The target is an ATP cone domain-containing protein from Eubacteriales.

Target sequence: MKVTKRDGRIQDFDKNKIKVSIMRASDDAKIPLNTSDIENITDSILKEMPEKDVVEVIEIHKVAIKVLKDFGFNKIALLFDEASSLT

Starting antibody Fv, with heavy and light chains each numbered sequentially: VH: QVQLVQSGAEVKKPGESLKISCKGSGYTFTKFFIGWVRQKPGKGLEWVGIINPSSGNTRYSPSFQGLVTFSADKSSSTAYLQWSSLQASDTAIYYCARDERFFAEPDFDVWGQGTTVTVSS VL: QSVLTQPPSASGTPGQRVTISCSGGSSNIGIYFVNWYQQLPATAPKLLIYNNNERLSGVSDRFSGSKSGTSASLAISGLQSVDEADYFCAAYDRSVRGALFGGGTKLTVL

All structures and outcomes here are computed predictions, untested by experiment.

How do heavy E105S, light I31E and light R97T together affect affinity? Heavy Glu105 forms salt bridges with the target's Lys5 and Lys17, light Ile31 grazes target Val20 and Met23, and light Arg97 pairs with target Asp28. Predicted affinity falls sharply, so the starting design stays. The mutant has no reliable pose, but giving up salt bridges while placing a charge beside greasy residues is a plausible cause.

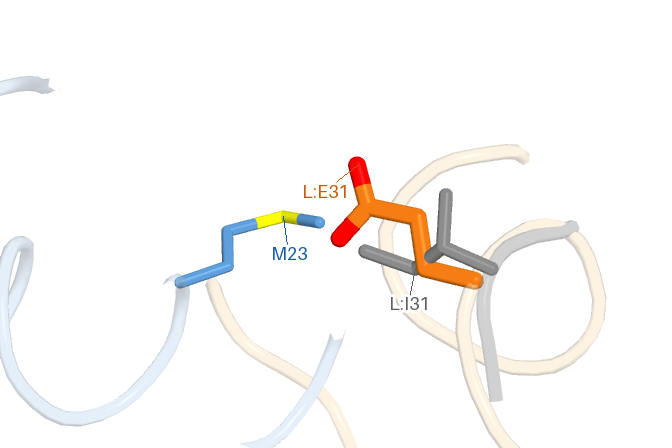
Light I31E near target Met23, with the mutant laid onto the earlier pose, the old side chain gray, the new one orange and the target blue. Dashes in these pictures mark polar contacts in a single prediction; the text follows the consensus of the predictions, so the two can differ.

Do heavy R98K, light F33Q and light L56E compromise binding? Heavy Arg98 just reaches target Asp7, light Phe33 rests on target Asn16 and Lys17, and light Leu56 lies against target Arg9. Yes, predicted binding is badly compromised, and the starting design stands. The mutant's placement is too uncertain to read contacts from, though swapping nonpolar side chains for polar ones may cost useful packing.

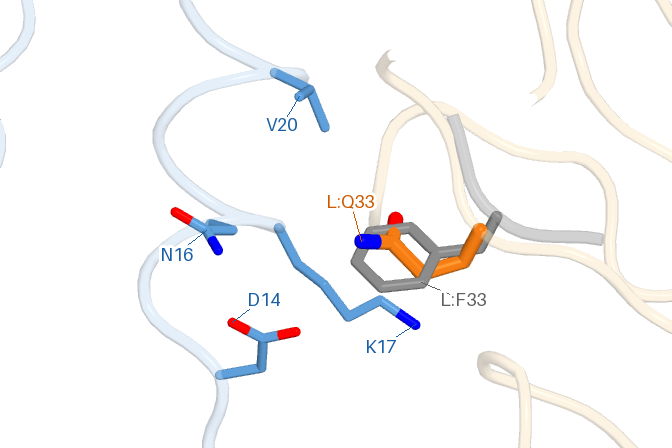
Light F33Q with target Asp14, Asn16, Lys17 and Val20.

Would heavy E100D, heavy D107E and light Y92E leave binding unaffected? Heavy Glu100 sits against target Lys5 and Arg6, heavy Asp107 pairs with target Lys5 and Arg9 close to the like-charged Asp7, and light Tyr92 leans on target Arg24. No, modelled binding rises, and this becomes the best design so far. Heavy Asp100 gains a salt bridge to Arg9, though it lies near Asp7. Heavy Glu107 keeps its bridges while clearing Asp7, and light Glu92 pairs with Arg24. Better charge matching probably helps, but no single change can be credited.

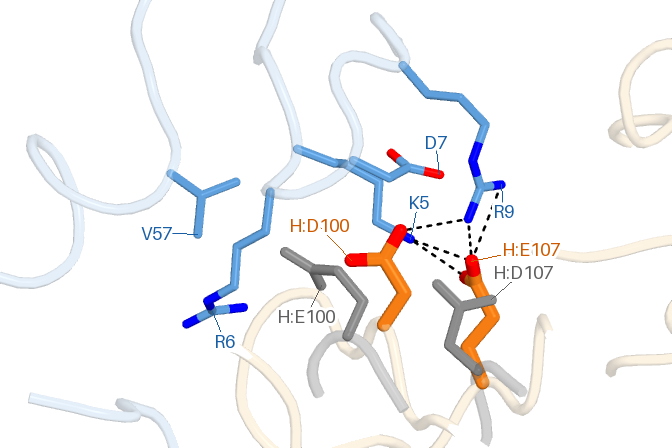
Heavy E100D and D107E with target Lys5, Arg6, Asp7 and Arg9.

Does heavy R59K make the binder stick better? Heavy Arg59, in CDR-H2, now pairs with target Asp28 while sitting near the positive target Arg24. No, predicted binding stays roughly where it was, and arginine is kept. Lysine reproduces both the attraction and the repulsion, which suggests that either basic side chain can do this job.

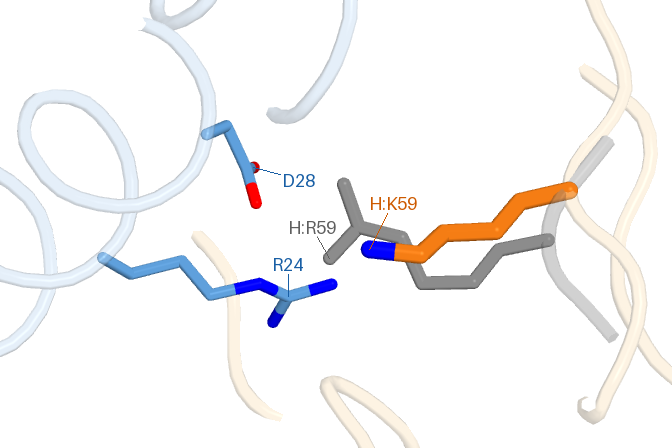
Heavy R59K with target Arg24 and Asp28.

Where does heavy R101G belong: stronger binder, weaker binder or no change? Heavy Arg101, in CDR-H3, hydrogen-bonds through its backbone to target Arg6 and carries its charge close to target Arg24. It is a stronger binder in the prediction, and the change is carried forward. Glycine keeps the backbone bond and removes the repulsion. Heavy Asp100 also gains a salt bridge to Arg6, and heavy Phe103 a backbone bond to Arg24. Shedding charge and bulk likely lets the loop settle.

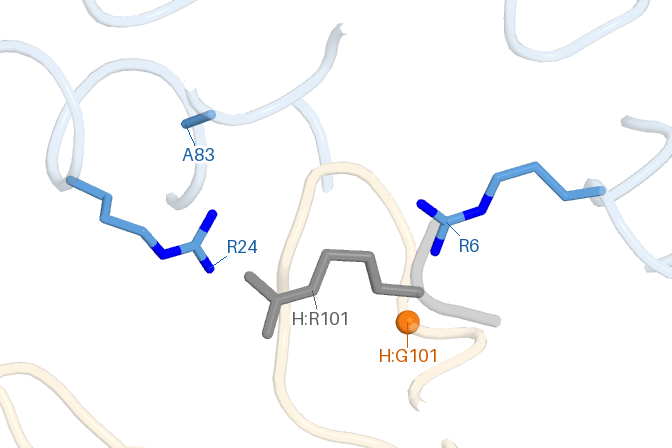
Heavy R101G with target Arg6, Arg24 and Ala83.

Would heavy F33Y and heavy R59L help or hurt? Heavy Phe33 rests on target Ala83, and heavy Arg59 pairs with target Asp28. They hurt predicted binding, and neither is kept. The tyrosine lies against target Leu86 instead, the leucine only brushes target Arg24, and heavy Phe103 loses touch with target Val57 and Ile60. The missing Asp28 bridge, which lysine preserved, is a reasonable suspect, though the tyrosine may contribute.

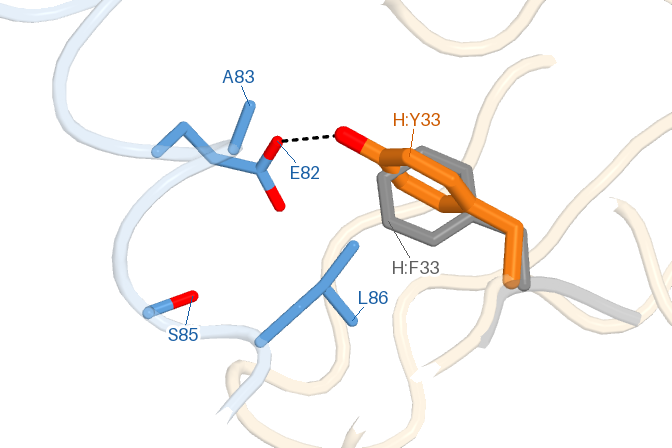
Heavy F33Y with target Glu82, Ala83, Ser85 and Leu86.

What do heavy G101L and light R97L do to affinity? Heavy Gly101 makes its backbone bond to target Arg6, and light Arg97 forms a salt bridge with target Asp28. Computed affinity drops steeply, so both are discarded. Heavy Leu101 contacts target Ala83 and Leu86, but the Arg6 bond goes, as do backbone bonds from heavy Asp100 and Phe103. Light Leu97 cannot pair with an acid. The added bulk may displace CDR-H3, compounding the lost bridge.

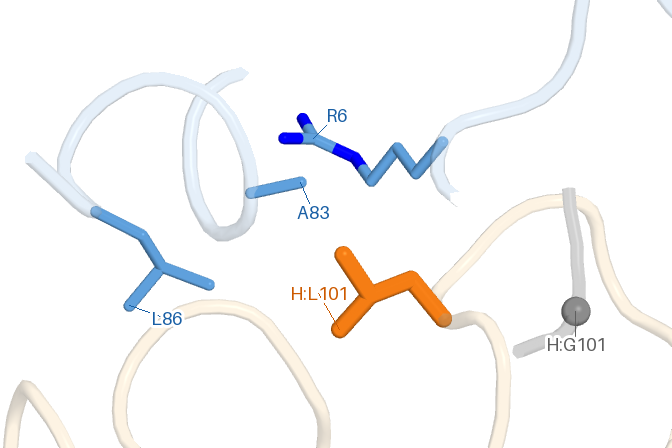
Heavy G101L with target Arg6, Ala83 and Leu86, the old binder laid onto the new pose.

Is binding compromised by heavy F33N and light I31L? Heavy Phe33, in CDR-H1, sits on target Ala83, while light Ile31 skims target Val20 and Met23. It isn't: predicted binding strengthens, and the mutant becomes the best design so far. Heavy Asn33 hydrogen-bonds to the backbone of Ala83 and to both backbone and side chain of target Ser85. Heavy Asn52 and Ser55 add bonds to the same tail of the target. A small amide seems to suit these exposed polar groups, and light Leu31 remains marginal, although the two changes are not tested apart.

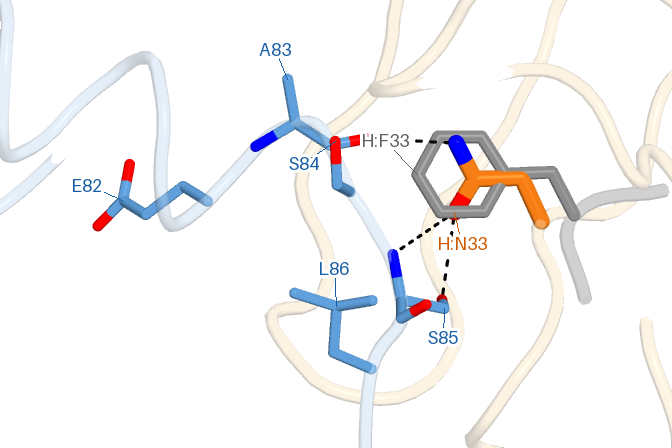
Heavy F33N with the target stretch from Glu82 to Leu86.

Is it true that heavy R59Y, light Y50F and light R94L would leave binding as it is? Heavy Arg59 pairs with target Asp28, light Tyr50 hydrogen-bonds to target Arg9, and light Arg94 lies along target Met23 while pairing with Asp27. No, predicted binding drops a long way, and the mutant is set aside. All the replacements make only glancing contact, and heavy Asn33 loses some of its hold on the tail. Each change removes a charge or hydroxyl that had a partner, so the losses probably add up.

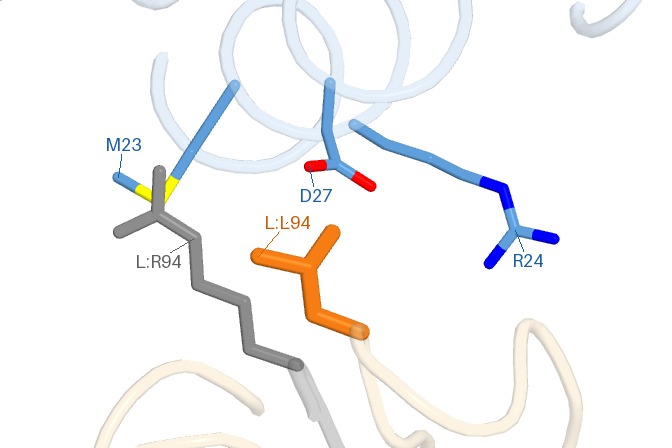
Light R94L with target Met23, Arg24 and Asp27.

Does the binder stick better with heavy K31D, heavy D109H and light L56I? Heavy Lys31 rests against target Thr87, heavy Asp109 pairs with target Arg9 but is near Asp7, and light Leu56 touches Arg9. No, modelled binding is about the same, so the best design so far stays. Light Ile56 still meets Arg9, while heavy Asp31 and His109 hardly engage the target, and heavy Asp100 loses its bridges to target Lys5 and Arg6. Relief from Asp7 repulsion might offset the losses, but the contacts do not settle it.

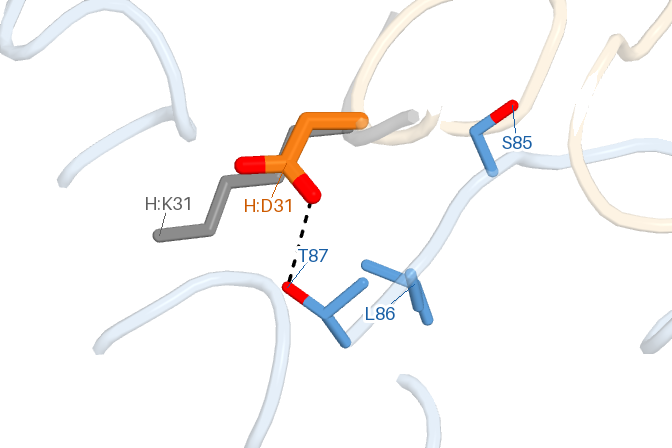
Heavy K31D with target Ser85, Leu86 and Thr87.

Do heavy N33F and light E92D make a stronger binder, a weaker one or no change? Heavy Asn33 hydrogen-bonds to target Ala83 and Ser85, and light Glu92 pairs with target Arg24. The predicted binder is much weaker, and neither change survives. Light Asp92 still reaches Arg24, but heavy Phe33 rests on target Leu86, and the bonds from heavy Thr30 and Asn52 to Ser85 vanish too. That points toward the tail's hydrogen-bond network, without clearing the shorter acid of blame.

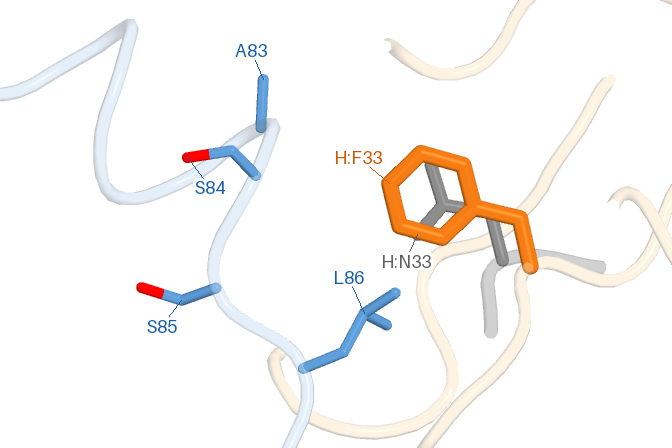
Heavy N33F with target Ala83, Ser84, Ser85 and Leu86.

Would heavy G101S, heavy F103T and light F33Y help or hurt the interaction? Heavy Gly101 bonds to target Arg6, and heavy Phe103 nestles among target Ser21, Val57, Ile60, His61 and Phe80. Light Phe33 covers target Asp14, Asn16 and Lys17. They hurt it greatly in the model and are dropped. Heavy Ser101 keeps the Arg6 bond, and light Tyr33 adds hydrogen bonds to Asp14 and Asn16, but heavy Thr103 lies against Lys17 instead of filling the pocket. Losing that largely hydrophobic anchor is the likeliest cause.

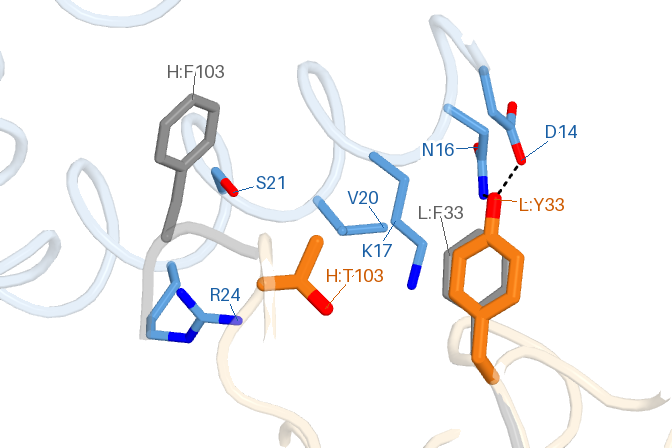
Heavy F103T and light F33Y with target Asp14, Asn16, Lys17, Val20, Ser21 and Arg24, the old binder laid onto the new pose.

What is the effect of heavy K31D alone? Heavy Lys31, in CDR-H1, lies against target Thr87. Predicted affinity decreases, so lysine stays. The aspartate makes a backbone bond to target Arg6, but the bonds from heavy Thr30 to target Ser85 and from light Tyr50 to target Arg9 disappear. Lysine may help hold the tail, in which case the accompanying changes presumably compensated in the earlier mutant carrying K31D.

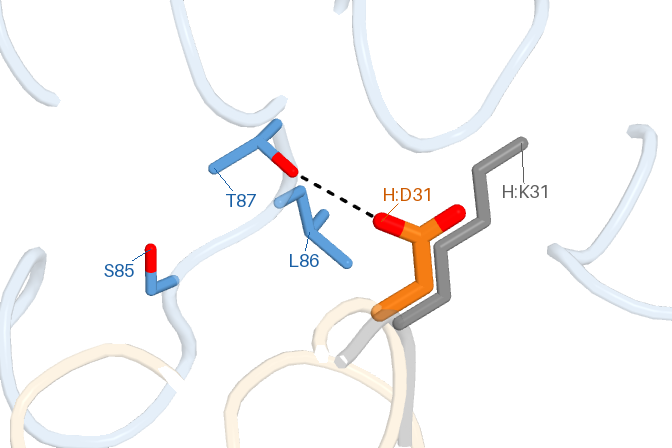
Heavy K31D with target Ser85, Leu86 and Thr87.

Do heavy S54G, light L56S and light E92Y compromise binding? Heavy Ser54 grazes target Ser85 and Thr87, light Leu56 lies against target Arg9, and light Glu92 pairs with target Arg24. Yes, predicted binding suffers severely, and the best design so far holds. Heavy Gly54 has no lasting contact, light Ser56 scarcely reaches Arg9, and light Tyr92 touches Arg24 without balancing its charge. Bonds to the tail break as well, so the damage is probably shared.

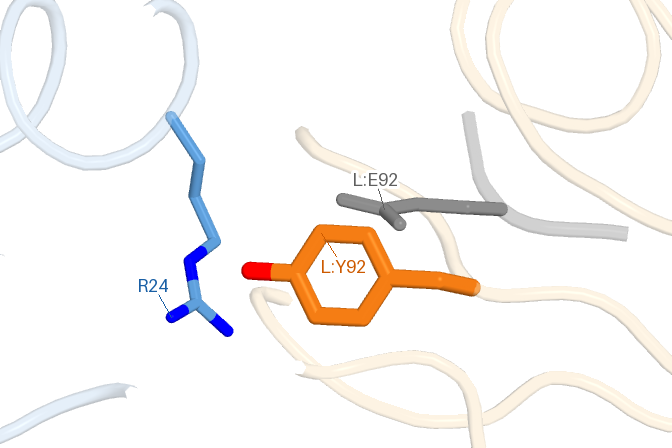
Light E92Y with target Arg24.

Would binding be unaffected by heavy F32W, heavy N52H and light E54S? Heavy Phe32 sits on target Arg6 and Asp7, heavy Asn52 hydrogen-bonds to target Glu82, Ser84 and Ser85, and light Glu54 has no persistent contact. No, computed binding falls substantially, and none is adopted. Heavy Trp32 retains only Asp7, and light Ser54 stays out of contact. Heavy His52 touches Ser85 without the hydrogen bonds, and heavy Asn33 loses bonds too. The larger rings may fit poorly where the originals sat snugly.

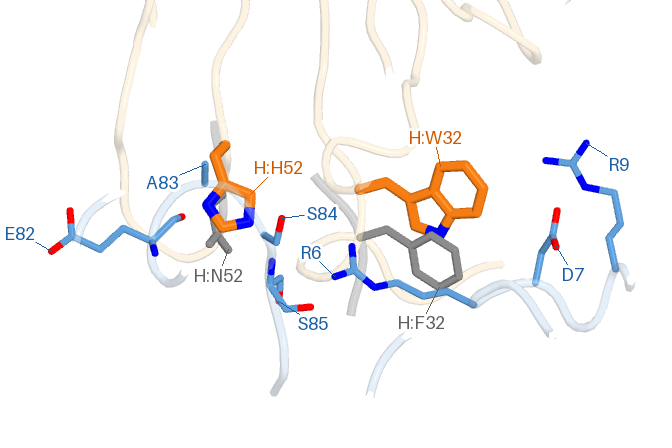
Heavy N52H and F32W with target Arg6, Asp7 and the stretch from Glu82 to Ser85.

Do heavy F103Y and light Y32F make the binder stick better? Heavy Phe103 fills the pocket by target Val57, Ile60 and His61, and light Tyr32 rests on target Val20 and Met23. No, they make predicted binding far worse, and both are rejected. Light Phe32 keeps the same partners, but heavy Tyr103 leaves those pocket residues for target Arg24, Ala25 and Ala83, while still touching Ser21 and Phe80. The pocket probably has no place for a hydroxyl, though the light change is not ruled out.

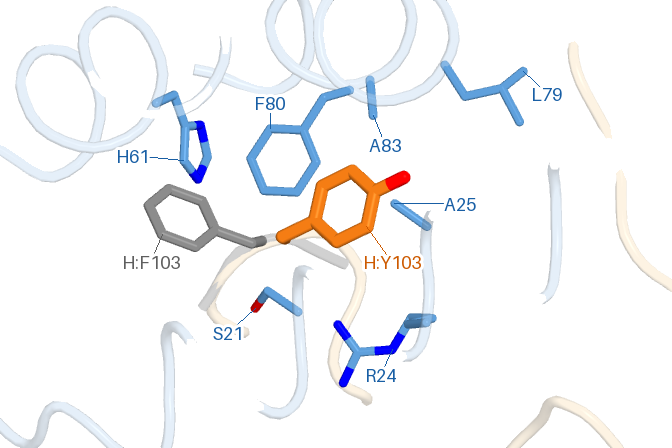
Heavy F103Y with target Ser21, Arg24, Ala25, His61, Phe80 and Ala83.

The best design overall carries heavy F33N, E100D, R101G and D107E with light I31L and Y92E. It is predicted to bind far better than the start, with a confidently modelled interface.

Final sequence: VH: QVQLVQSGAEVKKPGESLKISCKGSGYTFTKFNIGWVRQKPGKGLEWVGIINPSSGNTRYSPSFQGLVTFSADKSSSTAYLQWSSLQASDTAIYYCARDDGFFAEPEFDVWGQGTTVTVSS VL: QSVLTQPPSASGTPGQRVTISCSGGSSNIGLYFVNWYQQLPATAPKLLIYNNNERLSGVSDRFSGSKSGTSASLAISGLQSVDEADYFCAAEDRSVRGALFGGGTKLTVL

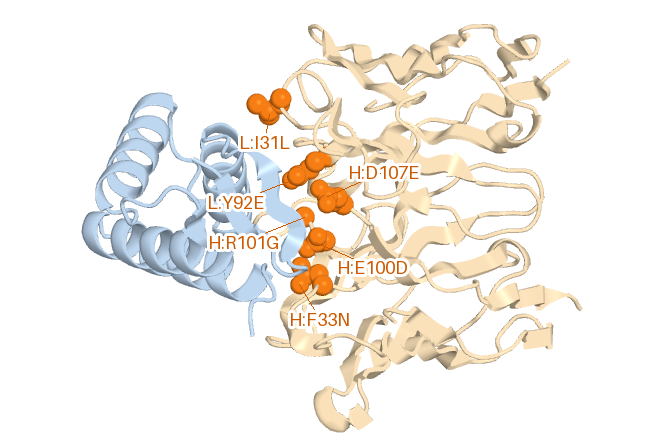
The final complex, with the target pale blue, the binder pale orange and the side chains that differ from the start as orange spheres.

For this target, the predictions favor a phenylalanine at heavy 103 in the pocket lined by target Val57, Ile60, His61 and Phe80, with glycine nearby at heavy 101. They favor matched charges around that anchor. Acids at heavy 100, 105 and 107 meet the target's basic patch of Lys5, Arg6, Arg9 and Lys17, and glutamate at light 92 meets target Arg24. Basic side chains at heavy 59, light 94 and light 97 meet target Asp27 and Asp28. Asparagines at heavy 33 and 52 hydrogen-bond to the target's tail from Glu82 to Ser85, while light Tyr32, Phe33, Tyr50 and Leu56 supply further packing.

The predictions disfavor arginine at heavy 101, a lone switch to aspartate at heavy 31, rings in place of the tail-binding asparagines, polar replacements at heavy 103, and neutral substitutes for the arginines facing Asp27 and Asp28. Most of these changes come in groups, so the overall pattern is firmer than the verdict on any one position.